The target is a type II toxin-antitoxin system RelE/ParE family toxin from Roseovarius.

Target sequence: MADPLWSARALASLTAQDDYLRPLNPAAADAVLSEIARLVALIADFPEMGRRIDGTGLRYHVTARYRYRVIYRVRGDRVEIVEVLHPRRG

Starting binder sequence: HEEEEEEAEARRRKAFIVLIRLILLSNLNPDQRKKVHAILRDYQKNPSKTVPELVEELKAVFDDEDMRSLLDEIEDEFEEILEEEEEEEQ

Modelled complex:
Amino acid sequence: MADPLWSARALASLTAQDDYLRPLNPAAADAVLSEIARLVALIADFPEMGRRIDGTGLRYHVTARYRYRVIYRVRGDRVEIVEVLHPRRG
Amino acid sequence: HEEEEEEAEARRRKAFIVLIRLILLSNLNPDQRKKVHAILRDYQKNPSKTVPELVEELKAVFDDEDMRSLLDEIEDEFEEILEEEEEEEQ
Repeated sequence: MADPLWSARALASLTAQDDYLRPLNPAAADAVLSEIARLVALIADFPEMGRRIDGTGLRYHVTARYRYRVIYRVRGDRVEIVEVLHPRRG
Repeated sequence: HEEEEEEAEARRRKAFIVLIRLILLSNLNPDQRKKVHAILRDYQKNPSKTVPELVEELKAVFDDEDMRSLLDEIEDEFEEILEEEEEEEQ
């Protein structure tokens, strides 16, 4: 299993989202992070699976249950997680 | 001055916990998940607990030498991520 690289931007985004969600629903907060971690591991194994973002060299994939958008790029033999975006609600 | 440092330290601590969760949650069986959640919950509630203490408790959950080695290096990896962010902020 290749080890993914976490950018500071992606980590900061997840930290802010976790800080918001965890007091409200700790189980959901755990489930969100677990789903993201599993998707990132899958992306590391299959870096071509995500949809290309036009003109950027970036790709994305969406988590199945909570629909978080994981934006990444390939860096040599590893993937870098550039950003994780919360879905709009409503 | 002190208010800014305390906020930055709190943010750094939260980000560190999120990074640990992201690294660990993709590889846990149900028993390990329960133990890791308890350890991290205690760390969040107990500001006097040190990073070395946290790391040792987490390492006790795993038999996997690669994961235990990763945990020994986790603080250095976190610092490298933060150095990237500081360069971007000027």

Every structure and binding outcome here is a computed prediction, and none has been measured.

## Step 1

Is the A15L, S26T, N27K variant predicted to weaken or strengthen the binder's association with the target? It strengthens it. On the binder's first helix, Leu15 keeps alanine's contacts with target Leu11 and Thr15 and also reaches Ala12. Thr26 rests on target Ala37 as serine did, and binder position 27 has no steady partner before or after. Extra nonpolar contact may help, though no mutation can be credited alone. All three enter the working design.

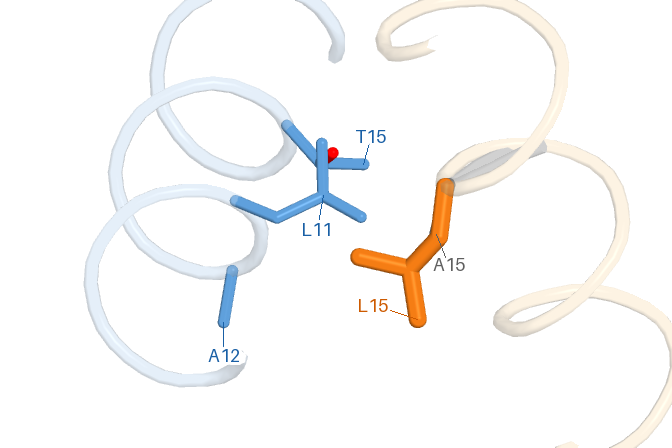
A15L beside target Leu11, Ala12 and Thr15, with the old side chain gray, the new one orange and target residues blue. These views use one predicted model apiece and draw its polar contacts as dashes; a bond that most other predictions lack is treated as absent in the text.

## Step 2

With V18K, L19V and E84D, is predicted binding tightened or loosened? Loosened greatly, by the look of it, and the binder can no longer be placed reliably. Its Val18 lay against target Leu11, Thr15 and Asp18, and its Leu19 against Trp6 and Leu11. Putting a charge into this largely nonpolar patch while shortening the neighboring side chain is a plausible cause. The mutations are dropped.

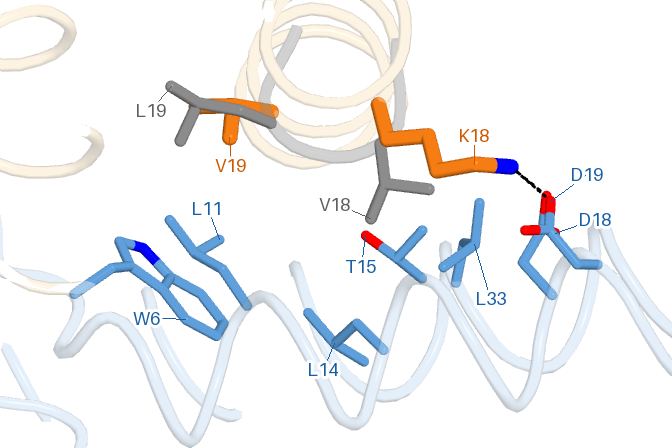
V18K and L19V near target Trp6, Leu11, Thr15 and Asp18.

## Step 3

Should F78P be considered a predicted gain-of-binding variant? No, it loses heavily, and no dependable complex emerges. Phe78, on the binder's fourth helix, covered target Leu11. Proline removes that ring and lacks the backbone NH needed for helical hydrogen bonding, so it probably harms both contact and helix. Phe78 stays.

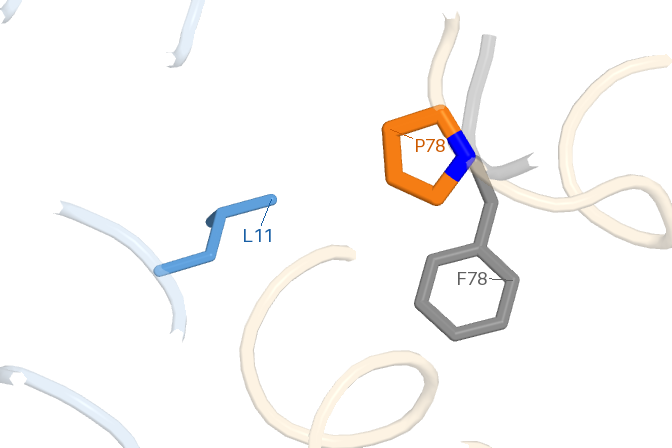
F78P beside target Leu11.

## Step 4

Is E77Q expected to weaken or strengthen the association? It strengthens it. Glu77, on the binder's fourth helix, had no steady contact. Gln77 lies against target Leu5 and hydrogen-bonds to the backbone of Trp6, while binder Glu84 gains packing and a backbone hydrogen bond at target Ala8. A neutral amide, able to donate as well as accept hydrogen bonds, seems to suit this loop better than a carboxylate. E77Q joins the working design.

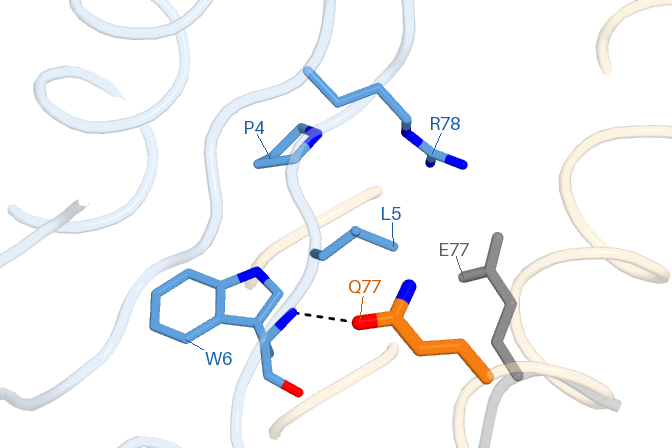
E77Q with target Pro4, Leu5, Trp6 and Arg78.

## Step 5

With V18T, L19F and R33K, is modelled binding tightened or loosened? Loosened, it appears. Binder Thr18 hydrogen-bonds to target Thr15 and trades Asp18 and Leu33 for Leu14. Binder Phe19 still meets target Trp6 and Leu11, and binder position 33 makes no steady contact. However, the backbone hydrogen bonds from binder Gln77 and Glu84 disappear, as does a salt bridge the working design makes between its Lys27 and target Asp3. These losses may outweigh the new bond, and the variant is set aside.

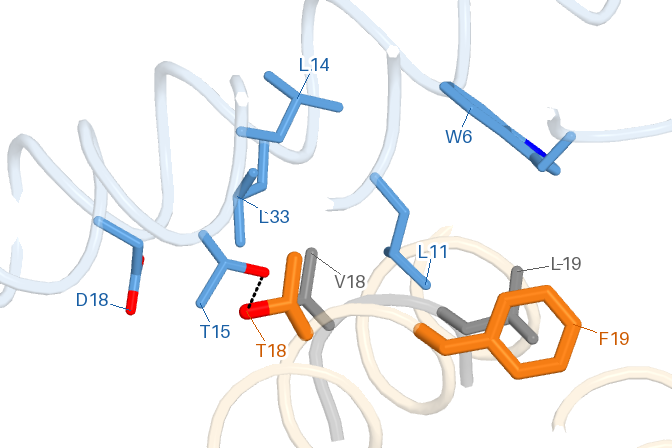
V18T and L19F among target Trp6, Leu11, Leu14 and Thr15.

## Step 6

Should L19F alone be considered a predicted gain-of-binding variant? No, it loses binding. Binder Leu19 touched both target Trp6 and Leu11, whereas Phe19 keeps only Leu11. The binder's Lys27 salt bridge and Gln77 hydrogen bond vanish again, suggesting that the bulkier ring disturbs the fit along the target's N-terminal loop. Leu19 is retained.

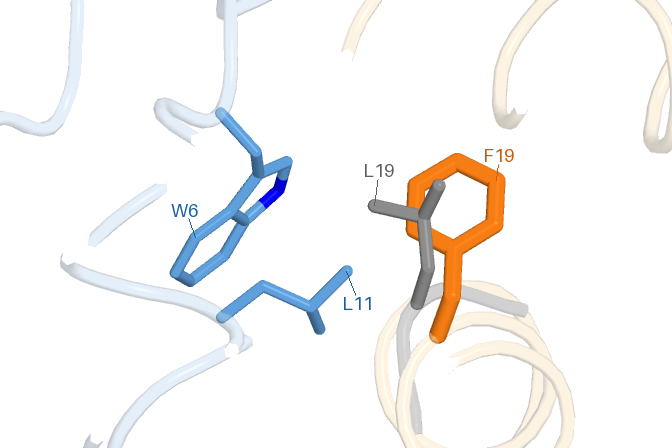
L19F beside target Trp6 and Leu11.

## Step 7

Does Q77W weaken or strengthen the predicted association? It weakens it sharply. Binder Trp77 merely grazes target Pro4, giving up glutamine's contact with Leu5 and its bond to the Trp6 backbone. Binder Ile81 also parts from target Trp6. The large indole apparently cannot settle where the slender amide did, so Gln77 remains.

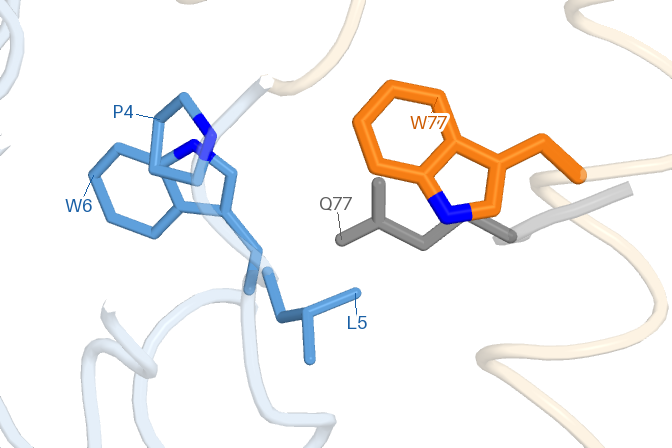
Q77W near target Pro4, Leu5 and Trp6.

## Step 8

With V18T, L19F and D42E, is computed binding tightened or loosened? Loosened, by all appearances. Binder Thr18 again bonds to target Thr15, and binder position 42 has no steady contact either way. Binder Phe19 misses target Trp6, and the Lys27 and Gln77 links to the target's loop break. This resembles L19F alone, making phenylalanine the likely cause. Nothing is carried forward.

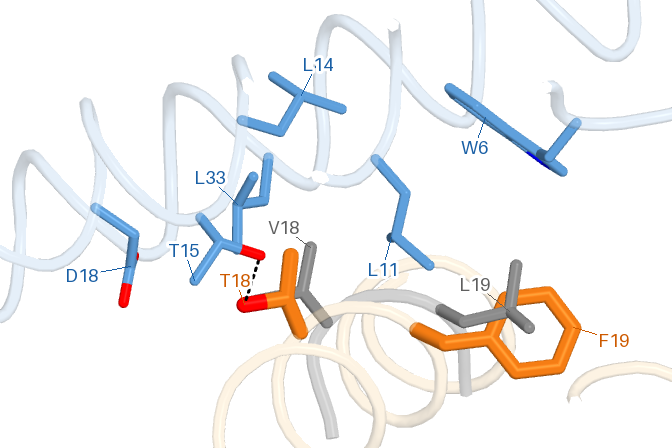
V18T and L19F with target Trp6, Leu11, Thr15 and Asp18.

## Step 9

Should L25W, T26Y, Q77M be considered a predicted gain-of-binding variant? No, binding declines. Binder Trp25 only brushes target Ser34, which leucine sat against, and binder Tyr26 keeps target Ala37 but exchanges Arg38 for Ala41. Binder Met77 touches target Leu5 and Trp6, yet its side chain cannot replace the amide's hydrogen bond. That loss may matter, although either new ring could contribute. The working design is unchanged.

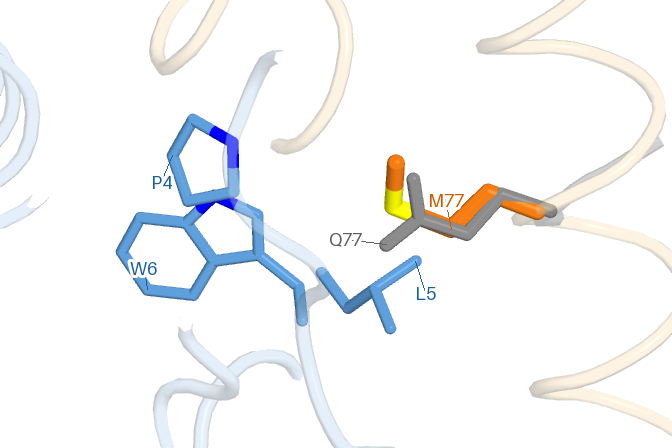
Q77M beside target Pro4, Leu5 and Trp6.

## Step 10

Is V18T alone predicted to weaken or strengthen the association? It does neither. Binder Thr18 keeps target Leu11 and Thr15, swaps Asp18 and Leu33 for Leu14, and hydrogen-bonds to Thr15. Threonine is shaped much like valine, and its new bond perhaps just repays the cost of burying a hydroxyl. This further implicates L19F in steps 5 and 8. Val18 stays.

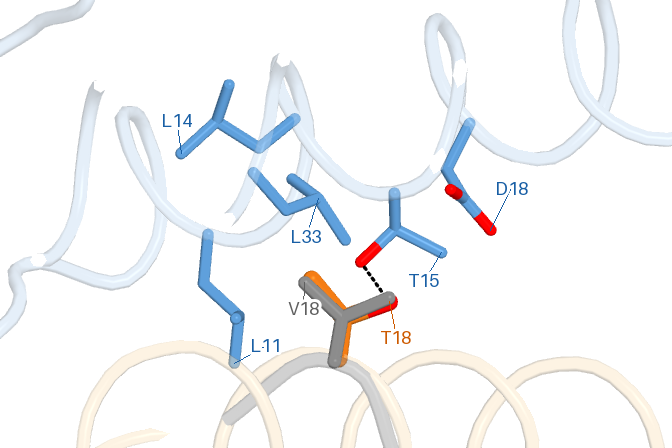
V18T among target Leu11, Leu14, Thr15, Asp18 and Leu33.

## Step 11

With L19H, R21E and E84D, is predicted binding tightened or loosened? Much loosened, it seems. Binder His19 still meets target Trp6 and Leu11, but brings polar atoms to that greasy surface. Binder Glu21 keeps target Leu33 and removes a like-charge pairing with Arg22, though binder Arg41 now approaches that same arginine. The shorter binder Asp84 loses both packing and hydrogen bonding at target Ala8. The blame cannot be divided, and all three are discarded.

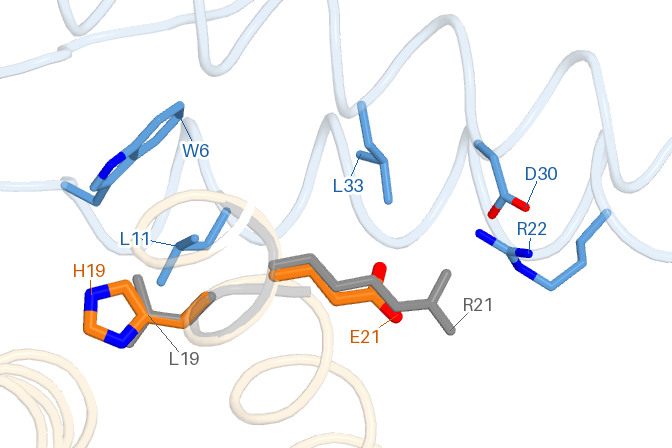
R21E and L19H near target Trp6, Leu11, Arg22 and Leu33.

## Step 12

Should A10H, V18T, V36M be considered a predicted gain-of-binding variant? No, binding is about neutral. Binder positions 10 and 36 have no steady partners before or after, while Thr18 touches target Leu14 and bonds to Thr15. Added packing on target Arg22, Asp30 and Leu33 may offset losses at Asp3, Ala8, Leu11 and Ala37. The working design stands.

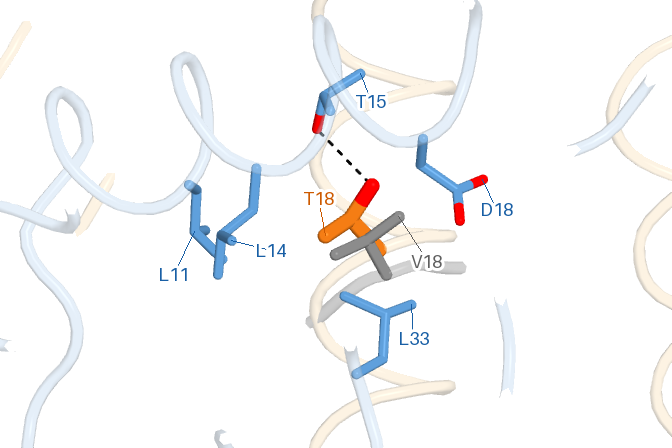
V18T beside target Leu11, Leu14 and Thr15.

## Step 13

Is the R11K, V18I, F78Y variant expected to weaken or strengthen the association? It weakens it severely, conservative as the mutations look. Binder Lys11 loses arginine's faint touch on target Ala12, binder Ile18 retains only target Asp18, and binder Tyr78 no longer rests on target Leu11. An extra methyl group or hydroxyl may be too much for the close fit around that leucine. None is kept.

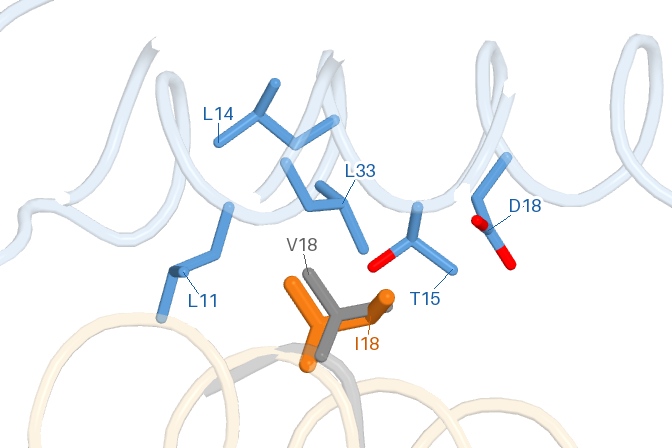
V18I with target Leu11, Thr15, Asp18 and Leu33.

## Step 14

With L19M, T26E and Q77Y, is modelled binding tightened or loosened? Loosened a great deal, by the look of it. Binder Met19 loses target Trp6. Binder Glu26 only skims target Ala37 and Ala41, where threonine sat against Ala37 and Arg38. Binder Tyr77 hardly meets the target's loop and lacks the backbone hydrogen bond, echoing Trp77. All three sites seem to fit less well, and the variant is dropped.

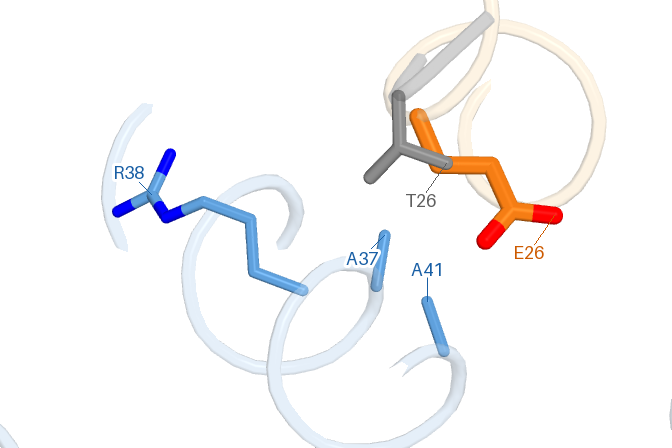
T26E near target Ala37, Arg38 and Ala41.

## Step 15

Should R21Y, F78L, I81E be considered a predicted gain-of-binding variant? No, it loses substantially. Binder Tyr21 keeps target Leu33 and gains a hydrogen bond to Asp30. But binder Leu78 falls short of target Leu11, and binder Glu81 loses target Trp6 while placing a charge beside Ala8 and Leu11. Damage to the nonpolar cluster probably outweighs the new bond, so the working design holds.

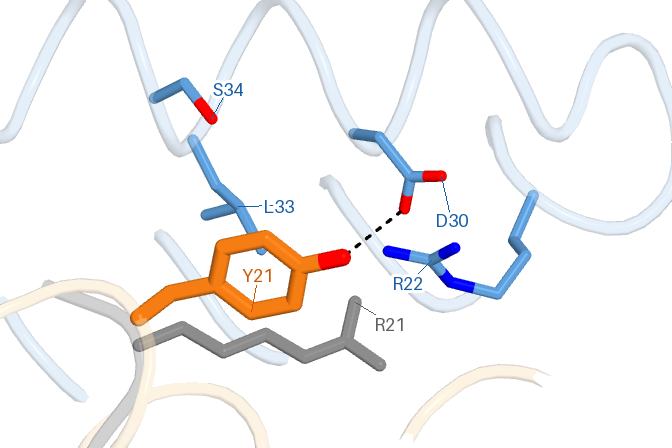
R21Y with target Arg22, Asp30, Leu33 and Ser34.

## Step 16

Does the L22F, L25Y, E85Q variant weaken or strengthen the predicted association? It weakens it drastically, leaving the binder's position uncertain. Binder Leu22 nestled against target Trp6 and Leu14, and Leu25 against Ser34, while Glu85 scarcely reached Ala8 and Ala12. Two aromatic rings may overcrowd the first helix's binding face, but there are no trustworthy new contacts to confirm it. The mutations are not adopted.

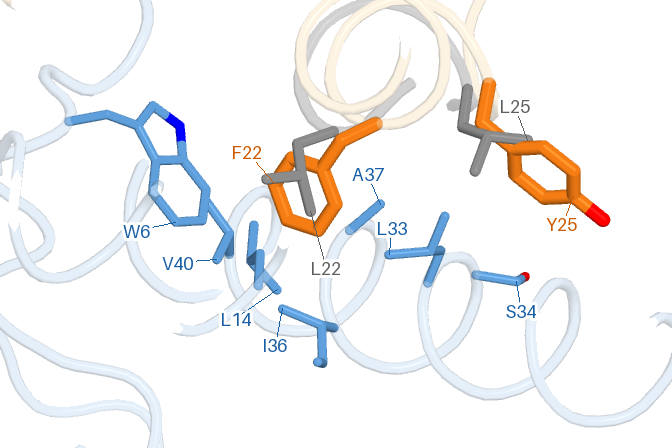
L22F and L25Y near target Trp6, Leu14, Ser34 and Ala37.

## Step 17

With L19E, L70M and I81T, is computed binding tightened or loosened? Greatly loosened, with no reliable bound arrangement. Binder Leu19 and Ile81 both covered target Trp6 and Leu11, and binder Leu70 touched target Asp3. A carboxylate and a smaller, polar threonine likely strip that hydrophobic patch of its partners. The working design is unchanged.

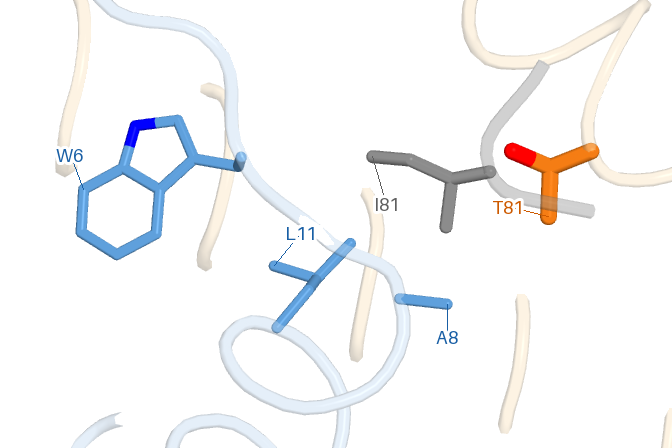
I81T, laid onto the earlier design's pose, with target Trp6, Ala8 and Leu11.

## Step 18

Should D31E be considered a predicted gain-of-binding variant? No, binding is essentially neutral. Position 31, on the binder's second helix, makes no steady target contact with either side chain, and the charge is preserved. Asp31 stays.

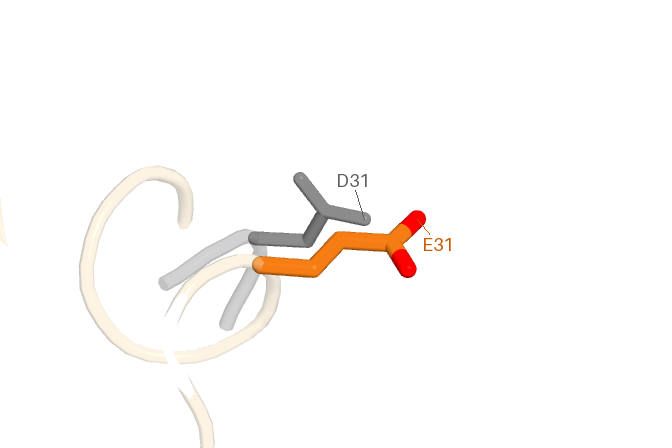
D31E, with no target residue close enough to draw.

## What the target wants

The best design carries A15L, S26T, N27K and E77Q. It is predicted to bind far better than the starting binder, with a confidently modelled interface.

Final sequence: HEEEEEEAEARRRKLFIVLIRLILLTKLNPDQRKKVHAILRDYQKNPSKTVPELVEELKAVFDDEDMRSLLDEIEDQFEEILEEEEEEEQ

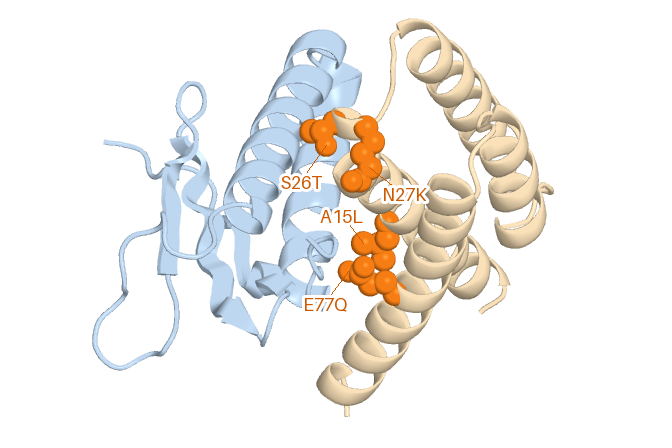
The final complex, with the target pale blue, the binder pale orange and side chains that differ from the start as orange spheres.

The predictions favor closely fitted nonpolar side chains around target Trp6 and Leu11: Leu15, Val18, Leu19 and Leu22 from the binder's first helix, and Phe78 and Ile81 from its fourth. Threonine is tolerated at binder position 18, without benefit. Binder Leu25 and Thr26 extend the contact to target Ser34, Ala37 and Arg38.

Around this core, they favor well-placed polar groups. The clearest case is binder Gln77, bonded to the backbone of target Trp6. Binder Glu84 bonds to the backbone of target Ala8, and binder Lys14 and Lys27 pair with target Asp19 and Asp3, though none of these three was changed on its own.

The predictions argue against phenylalanine at binder position 19, tryptophan at 77 and proline at 78. On the less certain evidence of combined mutations, they also argue against charges at 18, 19 or 81, larger rings at 22, 25 or 26, and other replacements for Phe78.